Researcher: The target is a macro domain-containing protein from Kribbella, possibly just one domain of it: MPIIFQSPGTDLFHSGAQILVNPVNTRGVMGAGLARQFKRHYPGMFAAYRDRCRAGLVQIGAIDVHVIQDGLPSRVIIANFPTKEHWRHASQLQWIELGLVALRQMIIESHARSIAVPPLGCGLGGLDWDEVSSRIVQSMIPVAEIGIDVLLYPPAAP

The starting design is a 74-residue minibinder: MEEFTDEDIDELIEIIAKNGGFGVFIDSDPDDPEYSINVFPSEEALRKYLEKFRKDPEILKKMLEIAKKRYLKR

Folding the sequences together gives this model.
Amino acid sequence: MPIIFQSPGTDLFHSGAQILVNPVNTRGVMGAGLARQFKRHYPGMFAAYRDRCRAGLVQIGAIDVHVIQDGLPSRVIIANFPTKEHWRHASQLQWIELGLVALRQMIIESHARSIAVPPLGCGLGGLDWDEVSSRIVQSMIPVAEIGIDVLLYPPAAP
Amino acid sequence: MEEFTDEDIDELIEIIAKNGGFGVFIDSDPDDPEYSINVFPSEEALRKYLEKFRKDPEILKKMLEIAKKRYLKR
Repeated sequence: MPIIFQSPGTDLFHSGAQILVNPVNTRGVMGAGLARQFKRHYPGMFAAYRDRCRAGLVQIGAIDVHVIQDGLPSRVIIANFPTKEHWRHASQLQWIELGLVALRQMIIESHARSIAVPPLGCGLGGLDWDEVSSRIVQSMIPVAEIGIDVLLYPPAAP
Repeated sequence: MEEFTDEDIDELIEIIAKNGGFGVFIDSDPDDPEYSINVFPSEEALRKYLEKFRKDPEILKKMLEIAKKRYLKR
């Protein structure tokens, strides 16, 4: 099964994937970009994420996972993937690499059949998409090999 | 007196790892279709995380109770 790159600008929320990855900080703010869209779509998830951040329960390298049904016929899994400690700070590639290990474990344990992955630590985080996407692809190969669809969403503009 | 011992931490990690991962539930009802979980890249990362709360055992007690309910009785 391939890992599939979507066209730049494609809407992750219309992916149909069971797992949606949300790049976040550990300070409990979803104020801009994709994270703000996640807050808008899933306000209950945001409130829980914020409370967990305030309690020190969200950290780099681990995935803050929220399983949501919200009256839908099938559940949605939101994987809050910390790429920054603070929204004004740069990301680090090693933080992405650690988070990807945890993300792979989460995917396998969830029994989900599909995941949508946005840019992690790019844009304001300062990481190069070519390097980050290479790490995502390498980490997701075992996931794709067991038949799970991996949809990558490149940034809209380099 | 109220701190989690090394044996309590070992027990929590063993329950979690035996069930296929390094995910810990914090405030979820095991019977609730909606829940939250933290997933870690390794047992070492999970242990480091739990050590942060050793002197605030209310969180660790909740984690242990949920893990037991979810994984040891079904």

Where does it sit?

Modeller: Its second strand, residues 34 to 39, pairs with the target strand running from Ile63 to Ile68. On one side lie the target's Arg52, Leu57 and Gln59, and on the other a target helix bearing Leu98, Val101, Ala102, Gln105, Met106 and Glu109. Every structure and change in binding here is computed, not measured.

Researcher: Is the first trial, D27N with F40D, bad news for binding?

Modeller: Yes, very bad news in the prediction, with no reliable placement of the binder. Asp27 loses the charge behind its salt bridge to the target's Arg52, while an acid replaces the ring lying against the target's Gln59 and Ala62. Either could be responsible.

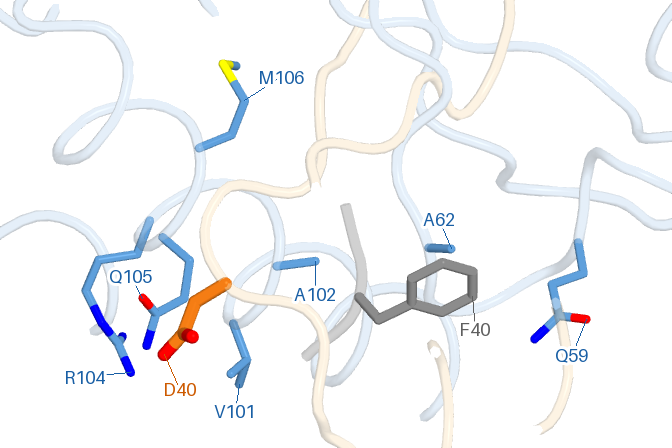
F40D laid onto the earlier pose near target Gln59, Ala62 and Ala102, with the old side chain gray, the new one orange and target residues blue. These views use one predicted model apiece and draw its polar contacts as dashes; the text follows the consensus of the predictions, so the two can differ.

Researcher: Should P41L be considered a downgrade?

Modeller: Yes, a predicted downgrade. Proline rests against the target's Val101 and Ala102, whereas leucine only grazes Leu98. The binder shifts, and Tyr35 swaps its backbone partner from the target's Val67 to Val65. Leucine may fit this spot too poorly to preserve the strand alignment.

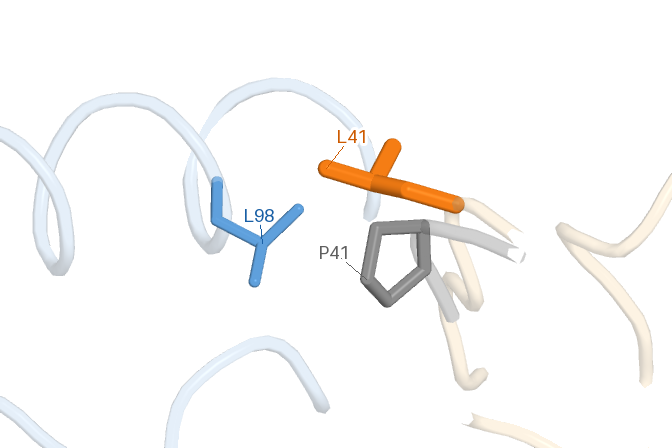
P41L near target Leu98, with the old binder laid onto the new pose.

Researcher: Is P33E with Y35R likely to strengthen binding?

Modeller: No, it probably weakens it greatly, and no dependable pose emerges. Pro33 only skims the target, but Tyr35 pairs with the backbone of the target's Val67 and covers its side chain. Losing that aromatic cover is a plausible cause, though the mutations aren't separated.

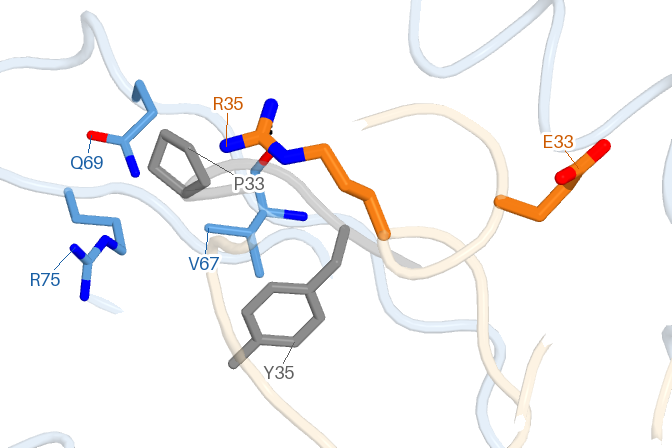
Y35R and P33E near target Val67, Gln69 and Arg75.

Researcher: In which direction does G21A with K52L push binding?

Modeller: Nowhere; predicted binding stays put. Ala21 lacks glycine's backbone hydrogen bond to the target's Glu109, and binder residue 52 only brushes the target's Gln59 as either lysine or leucine. These edge contacts seem to count for little here.

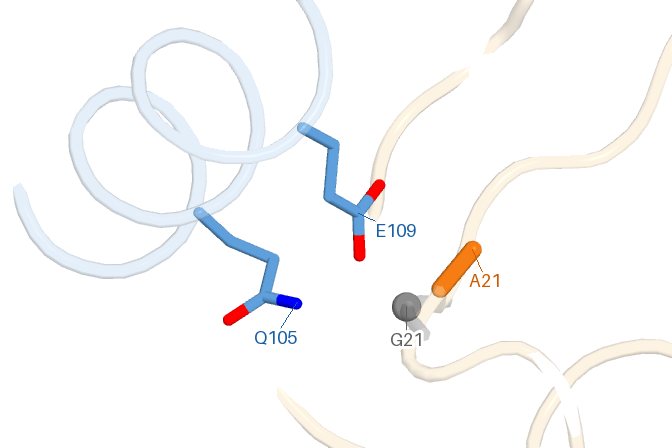
G21A near target Gln105 and Glu109.

Researcher: Is V39N with P41A expected to keep, gain or lose binding?

Modeller: It is expected to lose a great deal, with no trustworthy pose. Val39 pairs with the backbone of the target's Ile63 and nestles against Gln105 and Met106. Polar asparagine may suit that niche badly, and alanine offers the target's Val101 and Ala102 less surface than proline.

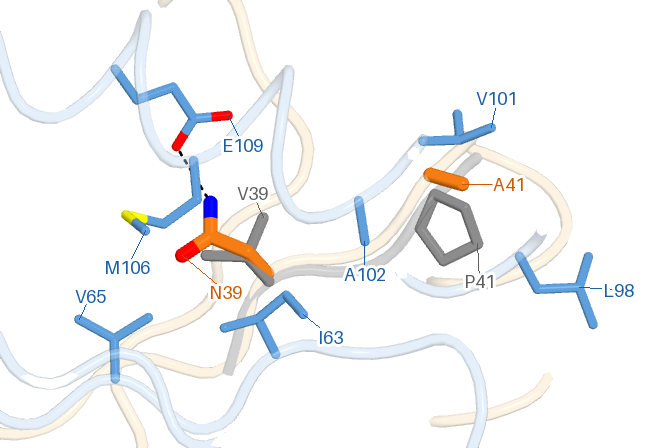
V39N and P41A near target Ile63, Val101, Ala102 and Met106.

Researcher: Is I26Y with K52Y bad news?

Modeller: Yes, predicted binding is far worse, and the binder cannot be placed with confidence. Ile26 leans on the target's Leu57, while the binder's Lys52 hardly reaches Gly56 and Gln59. Bulky rings might crowd this side of the site.

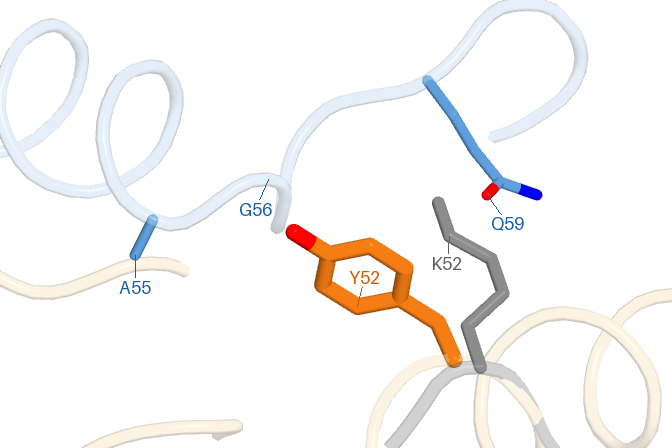
K52Y laid onto the earlier pose near target Ala55, Gly56 and Gln59.

Researcher: Is I26V with N38I a downgrade?

Modeller: No, a predicted upgrade, and it becomes the working design. Ile38 trades asparagine's hydrogen bond to the backbone of the target's Leu57 for nonpolar contact with that residue. Residue 26, now smaller, moves its contact from Leu57 to the target's Arg52. Both new side chains are branched and favor strands, which may help, but the credit belongs to the pair.

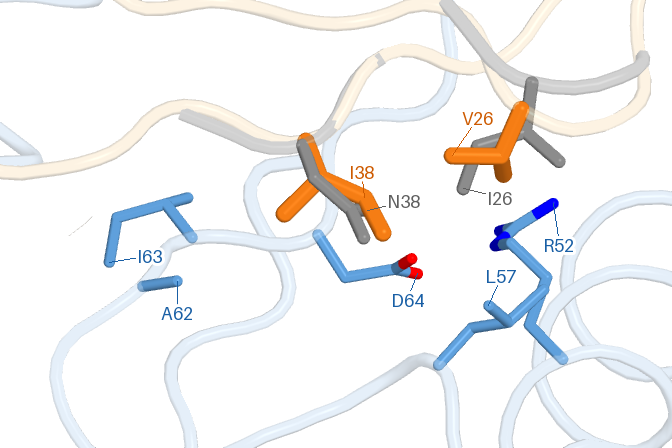
N38I and I26V near target Arg52, Leu57 and Asp64.

Researcher: Is I37V with P41Q likely to strengthen binding?

Modeller: No, it is probably neutral, so neither is kept. Val37 preserves isoleucine's backbone pairing and side-chain contact with the target's Val65. Gln41 gives up the target's Leu98 but still meets Val101 and Ala102, which leucine failed to do. Proline itself appears dispensable.

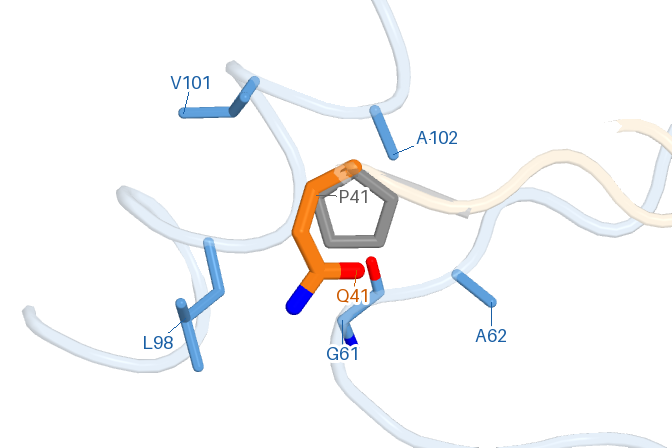
P41Q near target Leu98, Val101 and Ala102.

Researcher: Which way does S36A with I38T push binding?

Modeller: Predicted binding stays level, and the working design stands. Ala36 exchanges serine's hydrogen bond to the target's Arg52 for nonpolar contact with Arg52 and His66. Thr38 exchanges packing against the target's Leu57 for hydrogen bonds to its backbone and to Arg52. Val26 and Tyr49 also lose contacts, so gains and losses may cancel.

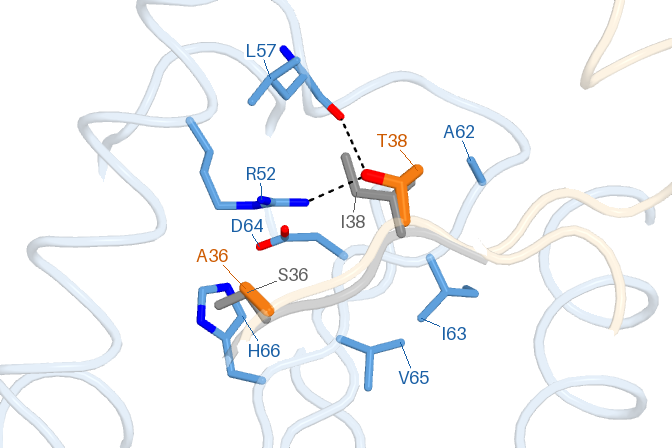
I38T and S36A near target Arg52, Leu57 and His66.

Researcher: Should V26T with E34I keep, gain or lose binding?

Modeller: It is predicted to lose heavily. Thr26 hydrogen-bonds to the target's Arg52 where valine lay against it, and Ile34 touches the target's Ile68 as glutamate did. Ser36 loses its hydrogen bond to Arg52, and Tyr49 its bond to the target's Leu57. Both also vanish in the previous, neutral trial, so they hardly explain this drop.

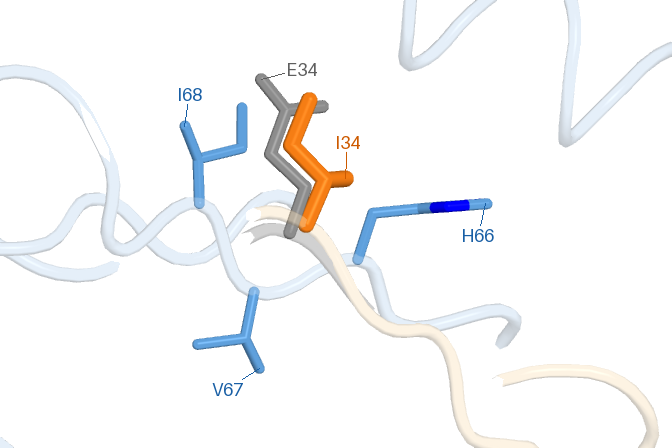
E34I near target His66, Val67 and Ile68.

Researcher: Is F40V with F53L bad news?

Modeller: Neither good nor bad in the prediction, and neither is kept. Val40 still meets the target's Ala62 and Leu53 its Leu57, although Ile38 moves from Leu57 to the target's Asp64. Smaller nonpolar side chains seem able to replace these rings.

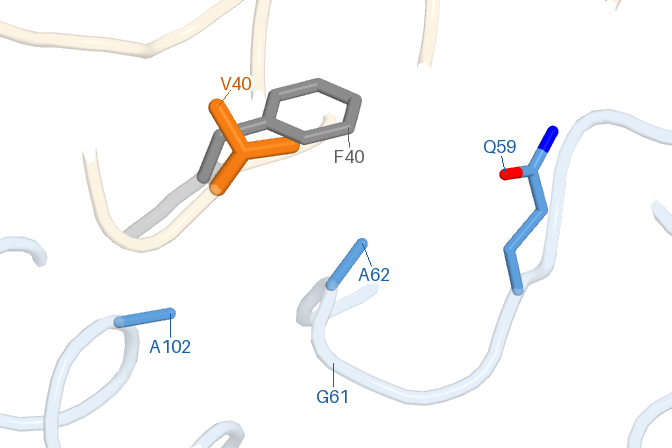
F40V near target Gln59, Gly61, Ala62 and Ala102.

Researcher: Is F22L with P33K a downgrade?

Modeller: No, a modelled upgrade, and both join the working design. The old residues make only glancing contact. Leu22 settles against the target's Gln105, with a backbone hydrogen bond to Glu109, and Lys33 pairs with the backbone of the target's Gln69. Replacing proline frees a backbone NH and may let the strand pairing extend, though either mutation could drive the gain.

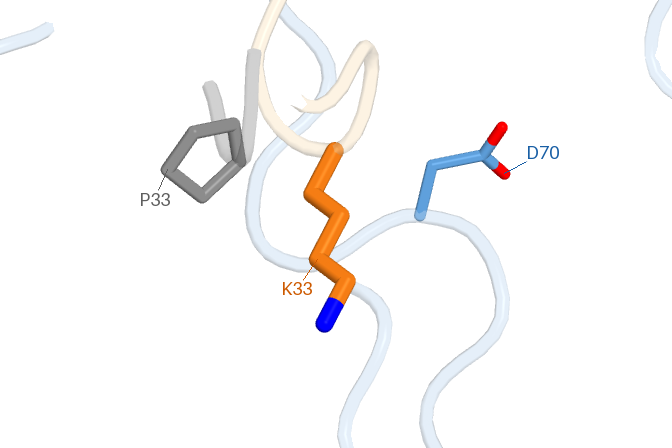
P33K near target Asp70.

Researcher: Is F53Y with R70A likely to strengthen binding?

Modeller: No, it probably weakens it sharply. Tyr53 touches the target's Leu57 as phenylalanine did, and binder residue 70 has no lasting target contact either way. The contacts leave this unexplained; an awkward hydroxyl or a disturbed binder fold is only a guess.

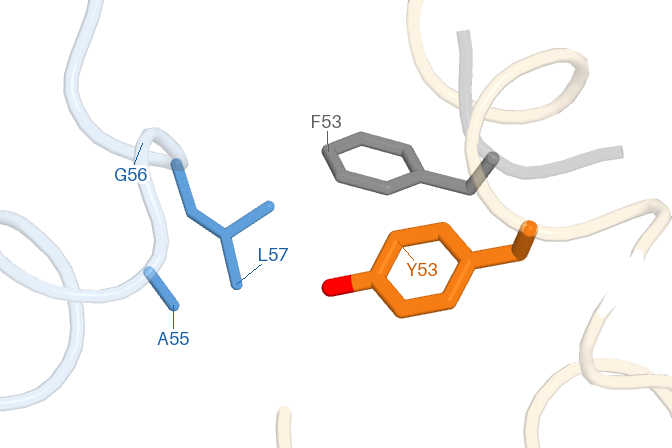
F53Y near target Ala55, Gly56 and Leu57.

Researcher: In which direction does G20Y push binding?

Modeller: Steeply downward in the prediction. Glycine lightly touches the target's Gln105 and Glu109. Tyrosine only brushes Glu109, and Val39 loses contact with Gln105. The binder's loop may need glycine's small size or backbone freedom.

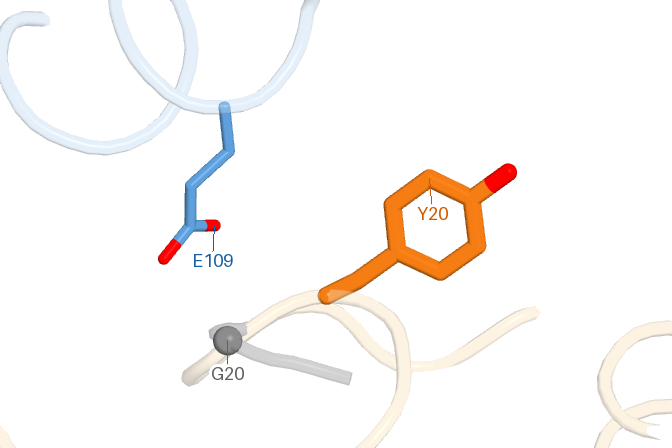
G20Y near target Glu109, with the old binder laid onto the new pose.

Researcher: Is E34F expected to keep, gain or lose binding?

Modeller: It is expected to gain, and it enters the working design. Phenylalanine gives up glutamate's hydrogen bond to the target's His66 and its contact with Ile68, but still lies against His66. Nearby, Asp32 gains hydrogen bonds to the target's Gln69, and Lys33 contacts its Asp70. A flat ring may suit the histidine and help seat the adjoining loop.

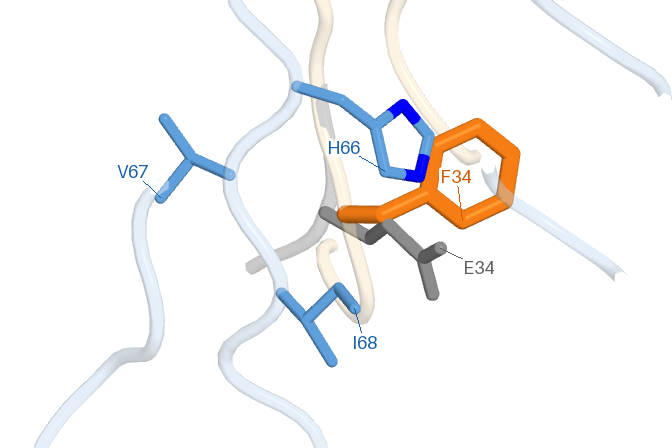
E34F near target His66, Val67 and Ile68.

Researcher: Is I38Q bad news?

Modeller: Yes, very bad news for predicted binding. Glutamine leaves the target's Leu57 to hydrogen-bond with Asp64. Tyr49 loses its hold on the target's Leu57 and Gln59, and Leu22 its bond to Glu109. Since Ile38 makes a similar move harmlessly with F40V and F53L, the longer polar side chain probably costs more by unsettling the wider interface.

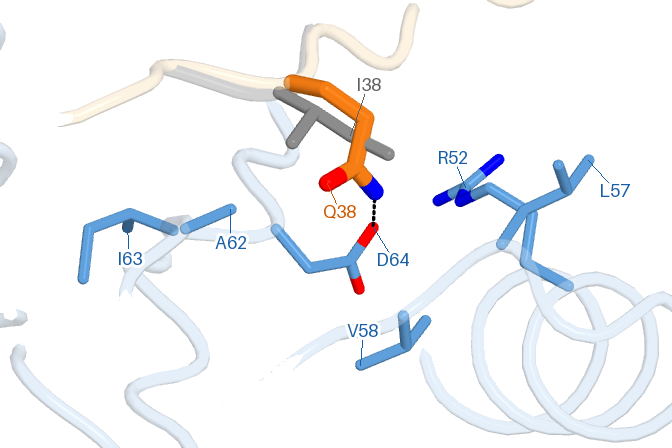
I38Q near target Arg52, Leu57 and Asp64.

Researcher: Is V26Y a downgrade?

Modeller: Yes, a predicted downgrade. Tyrosine keeps valine's contact with the target's Arg52 and also reaches Leu57, but the binder's Ile59 loses its own contact with Leu57. The ring may simply displace a better-fitting neighbor.

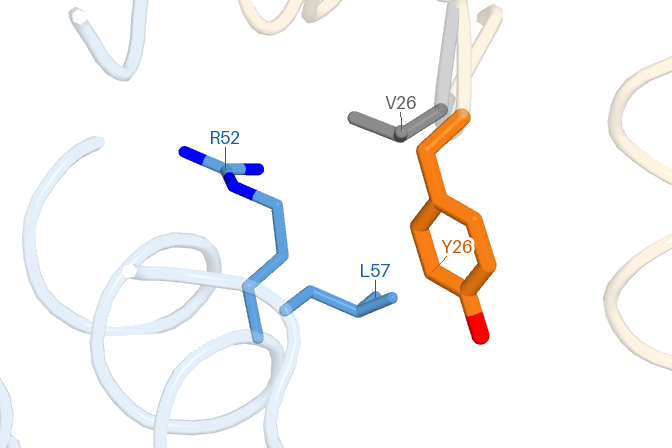
V26Y near target Arg52 and Leu57.

Researcher: Which design is best overall?

Modeller: The one carrying F22L, I26V, P33K, E34F and N38I: MEEFTDEDIDELIEIIAKNGGLGVFVDSDPDDKFYSIIVFPSEEALRKYLEKFRKDPEILKKMLEIAKKRYLKR

It is predicted to bind far better than the start, with a confidently modelled interface.

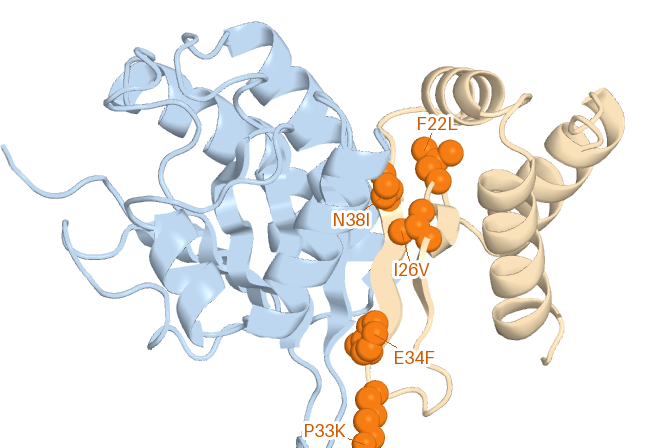
The final complex, target pale blue and binder pale orange, with side chains changed from the start as orange spheres.

Researcher: What does this target want from a binder?

Modeller: The predictions favor a strand whose residues 35, 37 and 39 pair with the backbone of the target's Val67, Val65 and Ile63. They favor tyrosine at 35, isoleucine or valine at 37, and valine at 39 against the target's Gln105 and Met106. At the far end, they favor phenylalanine at 34 against the target's His66 and lysine at 33 pairing with Gln69.

Around the target's Arg52 and Leu57, the favored side chains are compact and mostly nonpolar: valine at 26, isoleucine or threonine at 38, and phenylalanine or leucine at 53, with Tyr49 alongside. Facing the target's helix, they favor leucine at 22 and a residue at 41 that stays against Val101 and Ala102, such as proline.

The clearest things to avoid are tyrosine at 20 or 26, glutamine at 38 and leucine at 41. Charged or polar replacements at 35, 39 and 40 also fare badly in the predictions, though only alongside another mutation.